# Designing a minibinder against IrrE

The target is the protein IrrE, possibly just one domain of it. Its binding site combines an exposed strand edge, a largely hydrophobic sheet face, and neighboring loops and helices.

Target sequence: MNILYQFGDLKYEGCYMFLKNHRYIFLNQNLSYHDKQLVMAHELGHAILHRKENCYFIRNKTLLLNSKNEIEANKFAMELLVPDELLLEYQDCTIDQVARATGYQKNLIELRMK

Starting binder, 79 residues: GPIIAGVIFIDKDGNLNGVPLGPNAPSDKSVIPKLKEYLSALKDVLEELEEDKKKNKVFIKLTKKSIKALEARIKKLEQ

Co-folded model of the target and the binder:
């Protein structure tokens, strides 16, 4: 079960494609390390949960985050990047404090905690 | 600039693992069959991308660069 990935100079932050029965992720090479991890985790969510669908990810576009598939991919990404062990370290923190500490948007932290 | 590419797979235990495909990735000759499998996958992907060259222009360029890099890596490992 293989997932191909490649960094390059794109106008989007990343995308997931299903091509000839292969799962292929493109990532924007100009993203920060933190954003590369977030976008990769999001596209992996599509590769695992939405295998046969072609998806384009545009970071910080609220419309893309509201579809069922985008919400599921973001939930997958947050579970991968913010595991239970990390949440225990922040057990006394507000959602706003966790968002600032992790660098993820508040709505993504809210999604992780539901 | 250098191409950063690879393969992610989920092992039998459910863990995510990665294999870099670039020319500077650590490898020995035992990985050549796996690299050839990945090269075949990239060529399949390129064929489908080329069905709409205008829409996929950037993806075609990137995929061709990955194919060239992987071919060079395989040749280097084979001597």
């Amino acid at each position: 079960m293989n997932i191909l990935y490649q960094f390059g100079d794109l106008k989007y932050e990343g995308c997931y494609m299903f091509l000839k029965n292969h799962r292929y992720i493109f990532l924007n090479q100009n993203l920060s390390y933190h954003d590369k991890q977030l976008v990769m985790a999001h596209e992996l969510g599509h590769a695992i949960l939405h295998r046969k669908e072609n998806c384009y990810f545009i970071r910080n576009k609220t419309l893309l985050l509201n579809s069922k598939n985008e919400i599921e991919a973001n939930k997958f990404a947050m579970e991968l990047l913010v595991p239970d062990e990390l949440l225990l370290e922040y057990q006394d923190c507000t959602i706003d404090q966790v968002a600032r500490a992790t660098g993820y948007q508040k709505n993504l932290i809210e999604l992780r905690m539901k | 600039g250098p191409i950063i590419a690879g393969v992610i797979f989920i092992d039998k235990d459910g863990n995510l693992n990665g294999v870099p495909l670039g020319p500077n990735a650590p490898s020995d000759k035992s990985v050549i069959p796996k690299l050839k499998e990945y090269l075949s996958a990239l060529k399949d992907v390129l064929e489908e991308l080329e069905e709409d060259k205008k829409k996929n222009k950037v993806f075609i360029k990137l995929t061709k660069k990955s194919i060239k890099a992987l071919e060079a890596r395989i040749k280097k490992l084979e001597q």

All structures and outcomes here are computed, and none is measured. Each step makes substitutions in the incumbent, the best design so far.

## Step 1: G6K + L49W + L62Q

Binder Gly6 pairs with the backbone of target Tyr5, Leu49 touches target Leu19, and Leu62 meets target Gln6, Gly8 and Phe26. What happens when all three change?

Prediction: A much poorer predicted binder results, with no reliable placement on the target, so the starting design stays. Crowding or lost hydrophobic contact could be responsible, but the effects cannot be separated.

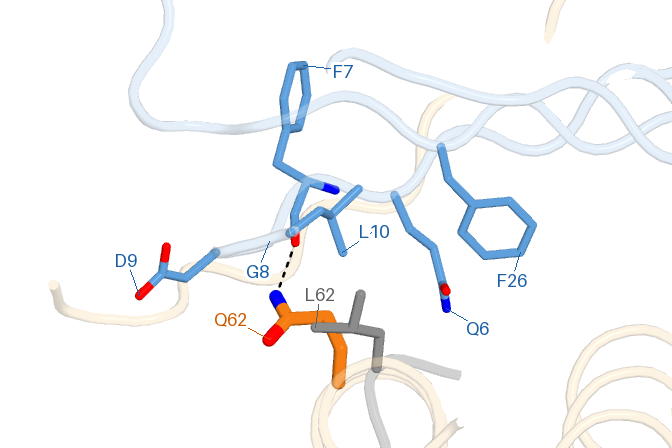
L62Q, with the old side chain gray, the new one orange, and target residues including Gln6, Leu10 and Phe26 blue. Here and below, any dashes link polar atoms that lie close in one sampled model; a bond that most other predictions lack is treated as absent in the text.

## Step 2: F59L

Phe59, in the binder's second helix, lies against target Leu10, Cys15, Met17, Phe26 and Tyr56. How does leucine compare?

Prediction: This is a predicted loss, and Phe59 stays. Leucine reaches only Phe26, while binder Leu16 loses target Leu80. The patch probably needs the breadth of an aromatic ring.

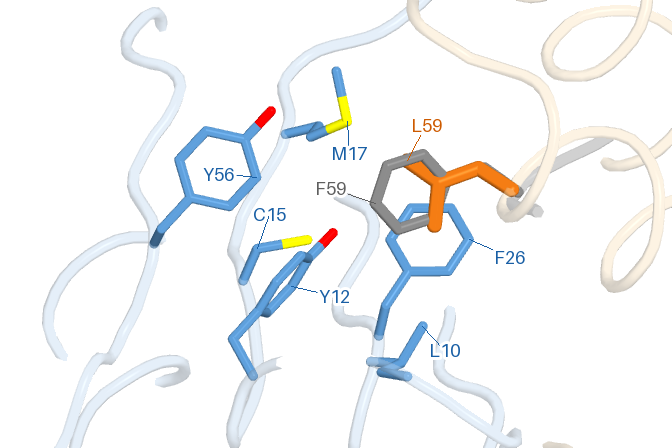
F59L among target Leu10, Tyr12, Cys15, Met17, Phe26 and Tyr56.

## Step 3: I4L + A5L + I8N

Binder Ile4 and Ile8 form backbone hydrogen bonds with target Phe7 and Ile3, and Ala5 touches target Gln6. Ile8 also nestles against target Tyr5, Met40 and Leu44. What does altering this stretch do?

Prediction: The variant is a poorer predicted binder and is dropped. Its docking is uncertain. Polar asparagine in a hydrophobic pocket is a plausible cause, though not tested alone.

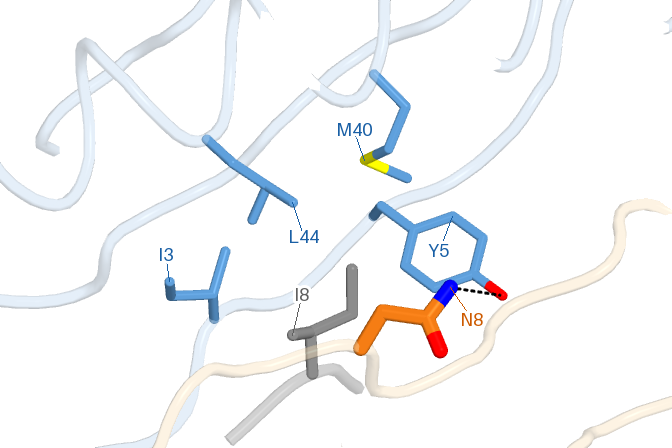
I8N beside target Ile3, Tyr5, Met40 and Leu44.

## Step 4: E48V + L49Y + F59I

Binder Glu48 and Leu49 touch target Leu19, Glu48 also hydrogen-bonds to the backbone of target Lys20, and Phe59 covers its hydrophobic patch. How does this trio fare?

Prediction: The predicted loss is large, and the incumbent holds. No dependable binding mode emerges. Valine cannot make glutamate's hydrogen bond, isoleucine lacks the ring, and tyrosine adds bulk, so each may contribute.

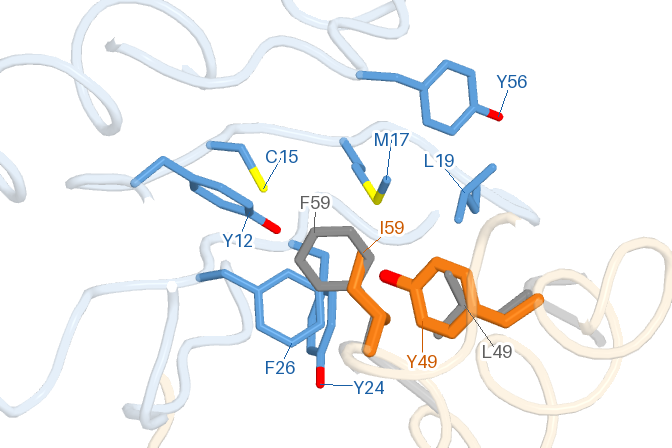
F59I + L49Y near target Met17, Leu19, Tyr24 and Phe26.

## Step 5: V45M

Val45, in the binder's first helix, sits among target Leu19, His22 and Tyr24. What does a longer side chain do?

Prediction: Methionine makes a poorer predicted binder, so valine remains. It reaches target Phe26 but gives up His22, and target Tyr24 trades contact with binder Leu42 for a hydrogen bond to the Ala41 backbone. Compact valine seems to fit better.

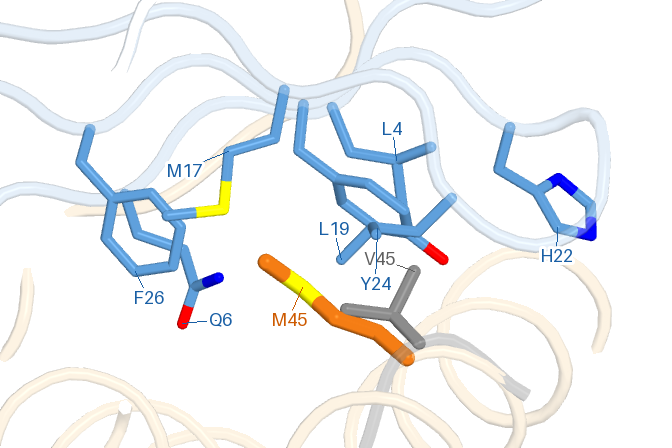
V45M with target Leu19, His22, Tyr24 and Phe26.

## Step 6: A5I

Ala5, on the binder's first strand, rests against target Gln6. Does enlarging it matter?

Prediction: A predicted gain makes this the incumbent. Ile5 still touches only Gln6, but may cover it more fully, and isoleucine generally suits strands.

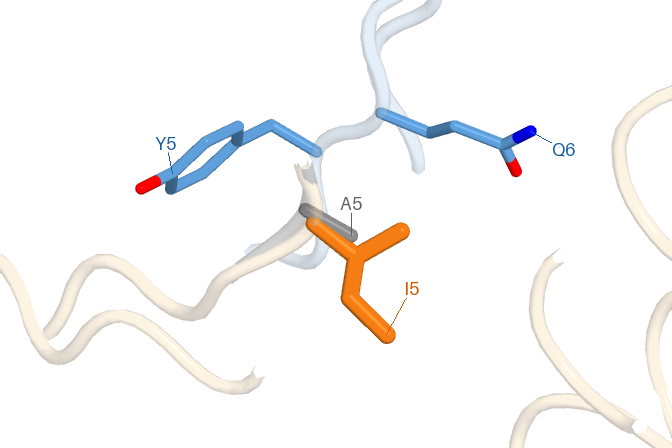
A5I beside target Tyr5 and Gln6.

## Step 7: N56I

Asn56, in the binder's second helix, has no persistent contact with the target. What follows from making it hydrophobic?

Prediction: There is a large predicted loss, and Asn56 is retained. The binder has no reliable placement. Contacts do not explain this, although asparagine might support the binder's own fold.

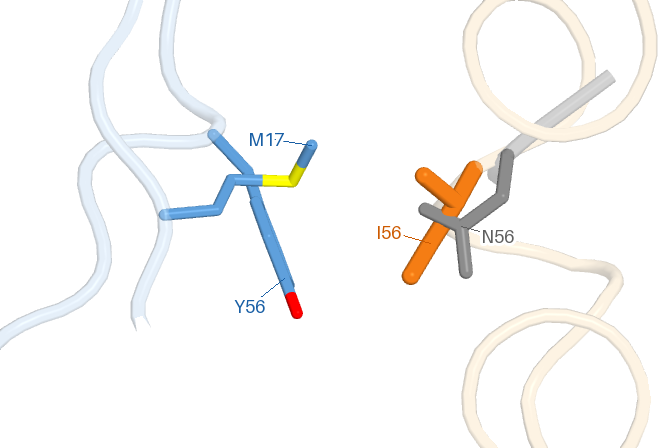
N56I with target Met17 and Tyr56.

## Step 8: G6E

Gly6, in the binder's first strand, hydrogen-bonds backbone to backbone with target Tyr5. How does glutamate do here?

Prediction: It gives a far poorer predicted binder, of uncertain placement, and is discarded. The paired strands may leave no room for a long, charged side chain, which would also fit the lysine in step 1.

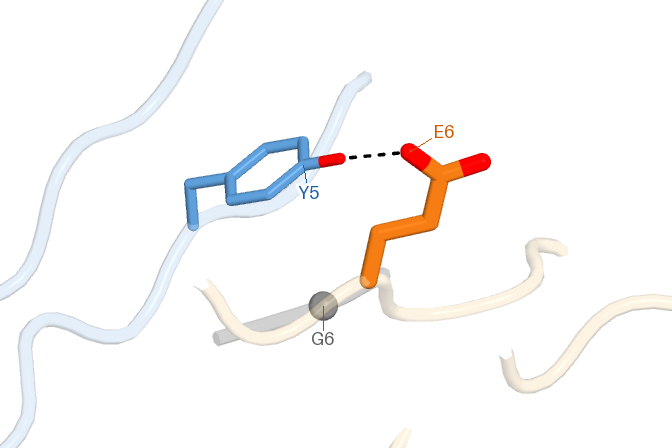
G6E next to target Tyr5.

## Step 9: E47D

Glu47, in the binder's first helix, leans on target Lys20 and forms a salt bridge with it. What if the acid is shorter?

Prediction: Predicted binding is essentially unchanged, and Glu47 stays. Aspartate loses the packing but keeps the salt bridge, suggesting that length matters little.

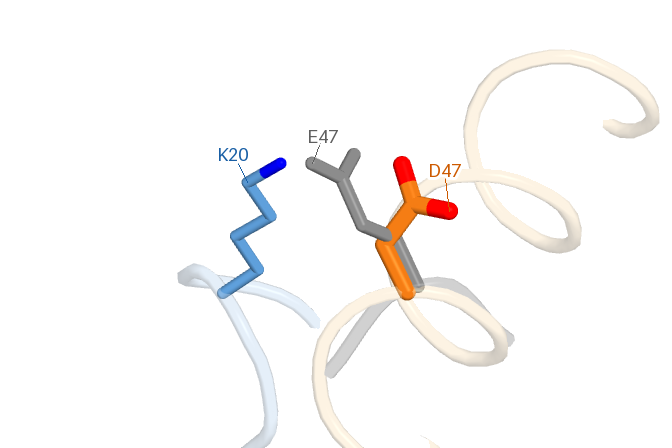
E47D facing target Lys20.

## Step 10: I5Y + I8M + Y38I

Binder Ile5 touches target Gln6, Ile8 occupies the pocket by target Met40, and Tyr38 meets target Leu4. What comes of reshaping all three?

Prediction: The set is a predicted loss and is not kept. All three positions retain their partners, and Met8 adds packing against target Ile3. Binder Glu37 gains a hydrogen bond to target Asn2, while Leu16 loses target Leu80. These contacts offer no clear explanation.

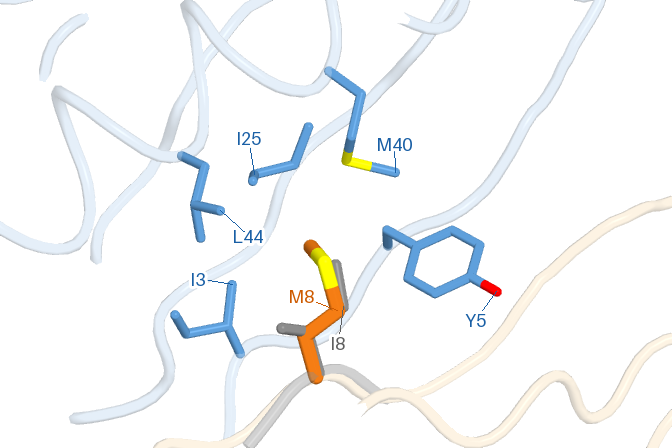
I8M among target Ile3, Tyr5, Ile25, Met40 and Leu44.

## Step 11: I5K + V7K + I8V

Along the binder's first strand, Ile5 touches target Gln6, Val7 touches target Asn2, and Ile8 pairs with target Ile3. What do two lysines and a valine bring?

Prediction: This poorer predicted binder leaves the incumbent in place. The binder shifts, losing its backbone bonds to target Ile3, Tyr5 and Phe7. Lys5 grazes target Glu79 and Leu80, Lys7 has no lasting partner, and Val8 keeps only target Leu44. New contacts through binder Ile10 and Leu16 apparently cannot replace the strand pairing.

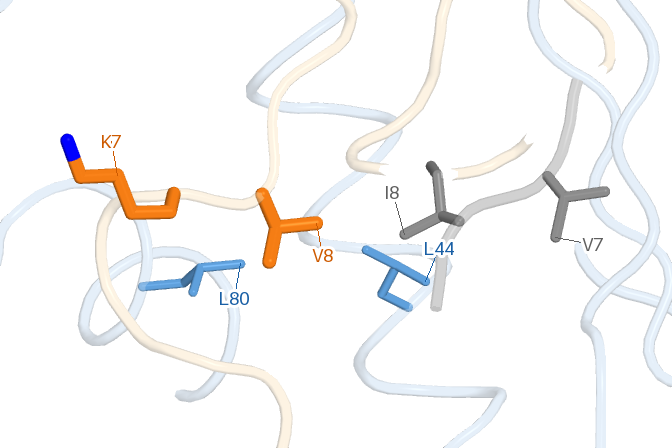
I8V + V7K near target Leu44 and Leu80, with the old binder laid onto the new pose.

## Step 12: I5M

Binder Ile5 lies against target Gln6. How does an unbranched side chain compare?

Prediction: Methionine yields a better predicted binder and is carried forward. It still touches Gln6, and binder Phe59 now also reaches target Tyr12. Its flexibility may let the interface settle more closely.

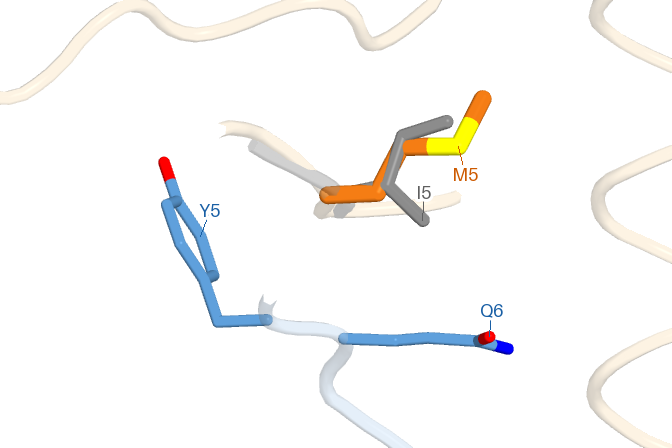
I5M beside target Tyr5 and Gln6.

## Step 13: L16Y + E37S + Y38F

Leu16, on the binder's second strand, touches target Leu80. Binder Glu37 and Tyr38 contact target Met1, and Tyr38 also meets target Leu4 and hydrogen-bonds to the Tyr5 backbone. What is the combined effect?

Prediction: Together they bring a predicted gain, and all are kept. Tyr16 spans target Ile48, Phe76 and Leu80, Ser37 has no stable contact, and Phe38 keeps Leu4. Binder Ile10 and Glu48 lose packing against target Ile48 and Lys20, respectively. Tyrosine's wider coverage may help, but its share is unknown.

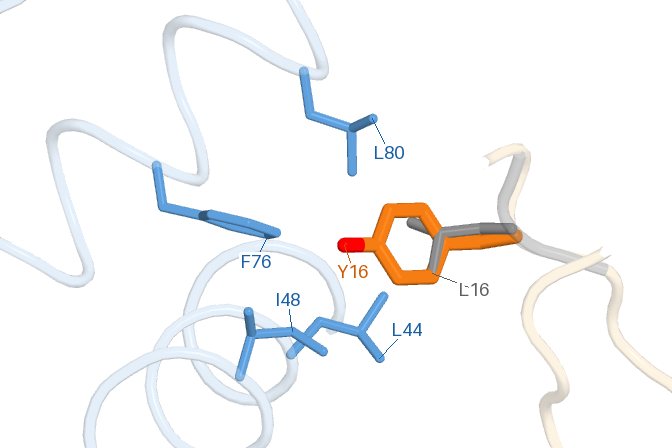
L16Y against target Leu44, Ile48, Phe76 and Leu80.

## Step 14: L42K + L49M + T63V

On the binder's helices, Leu42 touches target Tyr24, Leu49 touches target Leu19, and Thr63 brushes target Gln6, Tyr24 and Phe26. How do these substitutions fare?

Prediction: The result is a better predicted binder and becomes the incumbent. Lys42 and binder Ser66 hydrogen-bond to Tyr24, Met49 touches Leu19 and Phe26, and Val63 settles against Phe26. Partnering the tyrosine and burying the phenylalanine may both help, though no substitution is isolated.

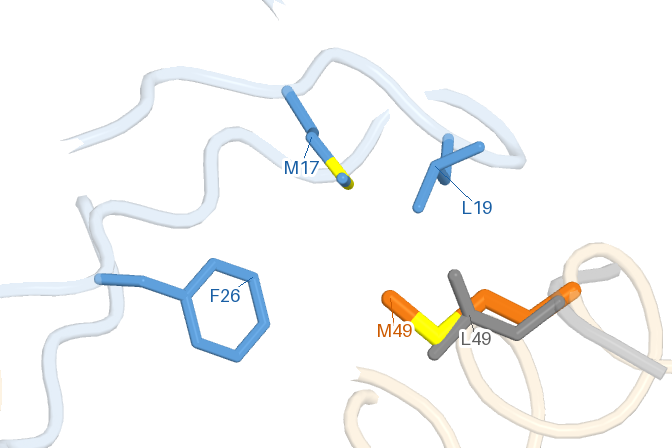
L49M near target Met17, Leu19 and Phe26.

## Step 15: L62K

Binder Leu62 contacts target Gly8, Leu10 and Phe26, and its backbone hydrogen-bonds to target Gln6. What does a charge do here?

Prediction: Predicted binding stays about level, so Leu62 remains. Lysine keeps Gln6 and Leu10 and bonds to the backbone of target Asp9, but loses Gly8 and Phe26. Binder Ser66 also loses its bond to target Tyr24. These changes may cancel.

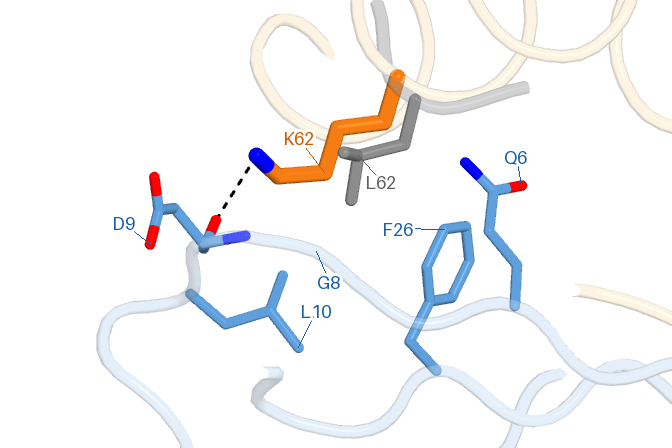
L62K among target Gln6, Gly8, Asp9, Leu10 and Phe26.

## Step 16: V45Q

Binder Val45 still contacts target Leu19, His22 and Tyr24. How does a polar amide compare?

Prediction: Glutamine causes a large predicted loss and is dropped. It touches only Tyr24, and nearby hydrogen bonds rearrange, with binder Lys42 and Asp44 losing theirs to Tyr24 and His22. Like methionine, it is probably too long, and its polarity may add a further cost.

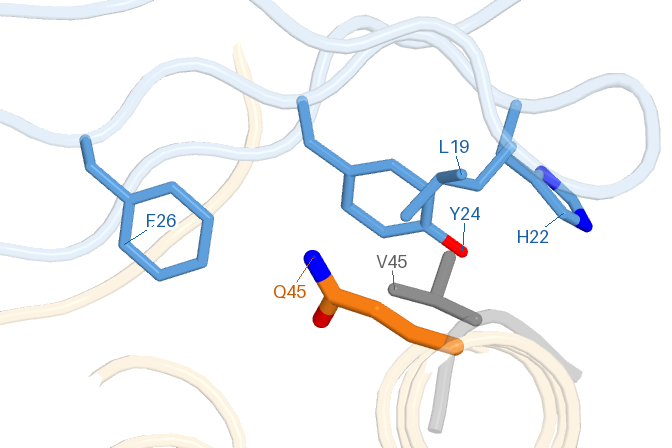
V45Q with target Leu19, His22, Tyr24 and Phe26.

## The final design

The best design comes from step 14 and carries A5M + L16Y + E37S + Y38F + L42K + L49M + T63V. It is a far better predicted binder than the start, with a confidently modelled interface.

Final sequence: GPIIMGVIFIDKDGNYNGVPLGPNAPSDKSVIPKLKSFLSAKKDVLEEMEEDKKKNKVFIKLVKKSIKALEARIKKLEQ

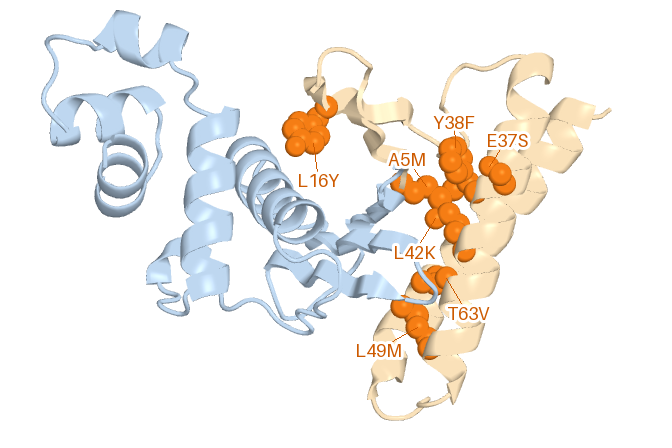
The final complex, with the target pale blue, the binder pale orange, and side chains that differ from the start as orange spheres.

## What IrrE wants from a binder

The predictions favor backbone pairing of binder positions 4, 6 and 8 with target Phe7, Tyr5 and Ile3. Glycine suits position 6, and methionine outperforms isoleucine and alanine at 5. Every combination replacing Ile8 fares worse.

On the target's sheet, they favor compact, hydrophobic valine at binder position 45 and aromatic phenylalanine at 59. Binder Tyr16 against the target's helices, Lys42 by target Tyr24, and Met49 and Val63 around target Phe26 are supported only within combinations. Binder position 47 accepts either acid, and 62 accepts leucine or lysine.

They disfavor a charged side chain at binder position 6, longer ones at 45, leucine at 59 and isoleucine at 56. Large aromatics at 49 and lysines at 5 and 7 are also suspect, though never tested alone.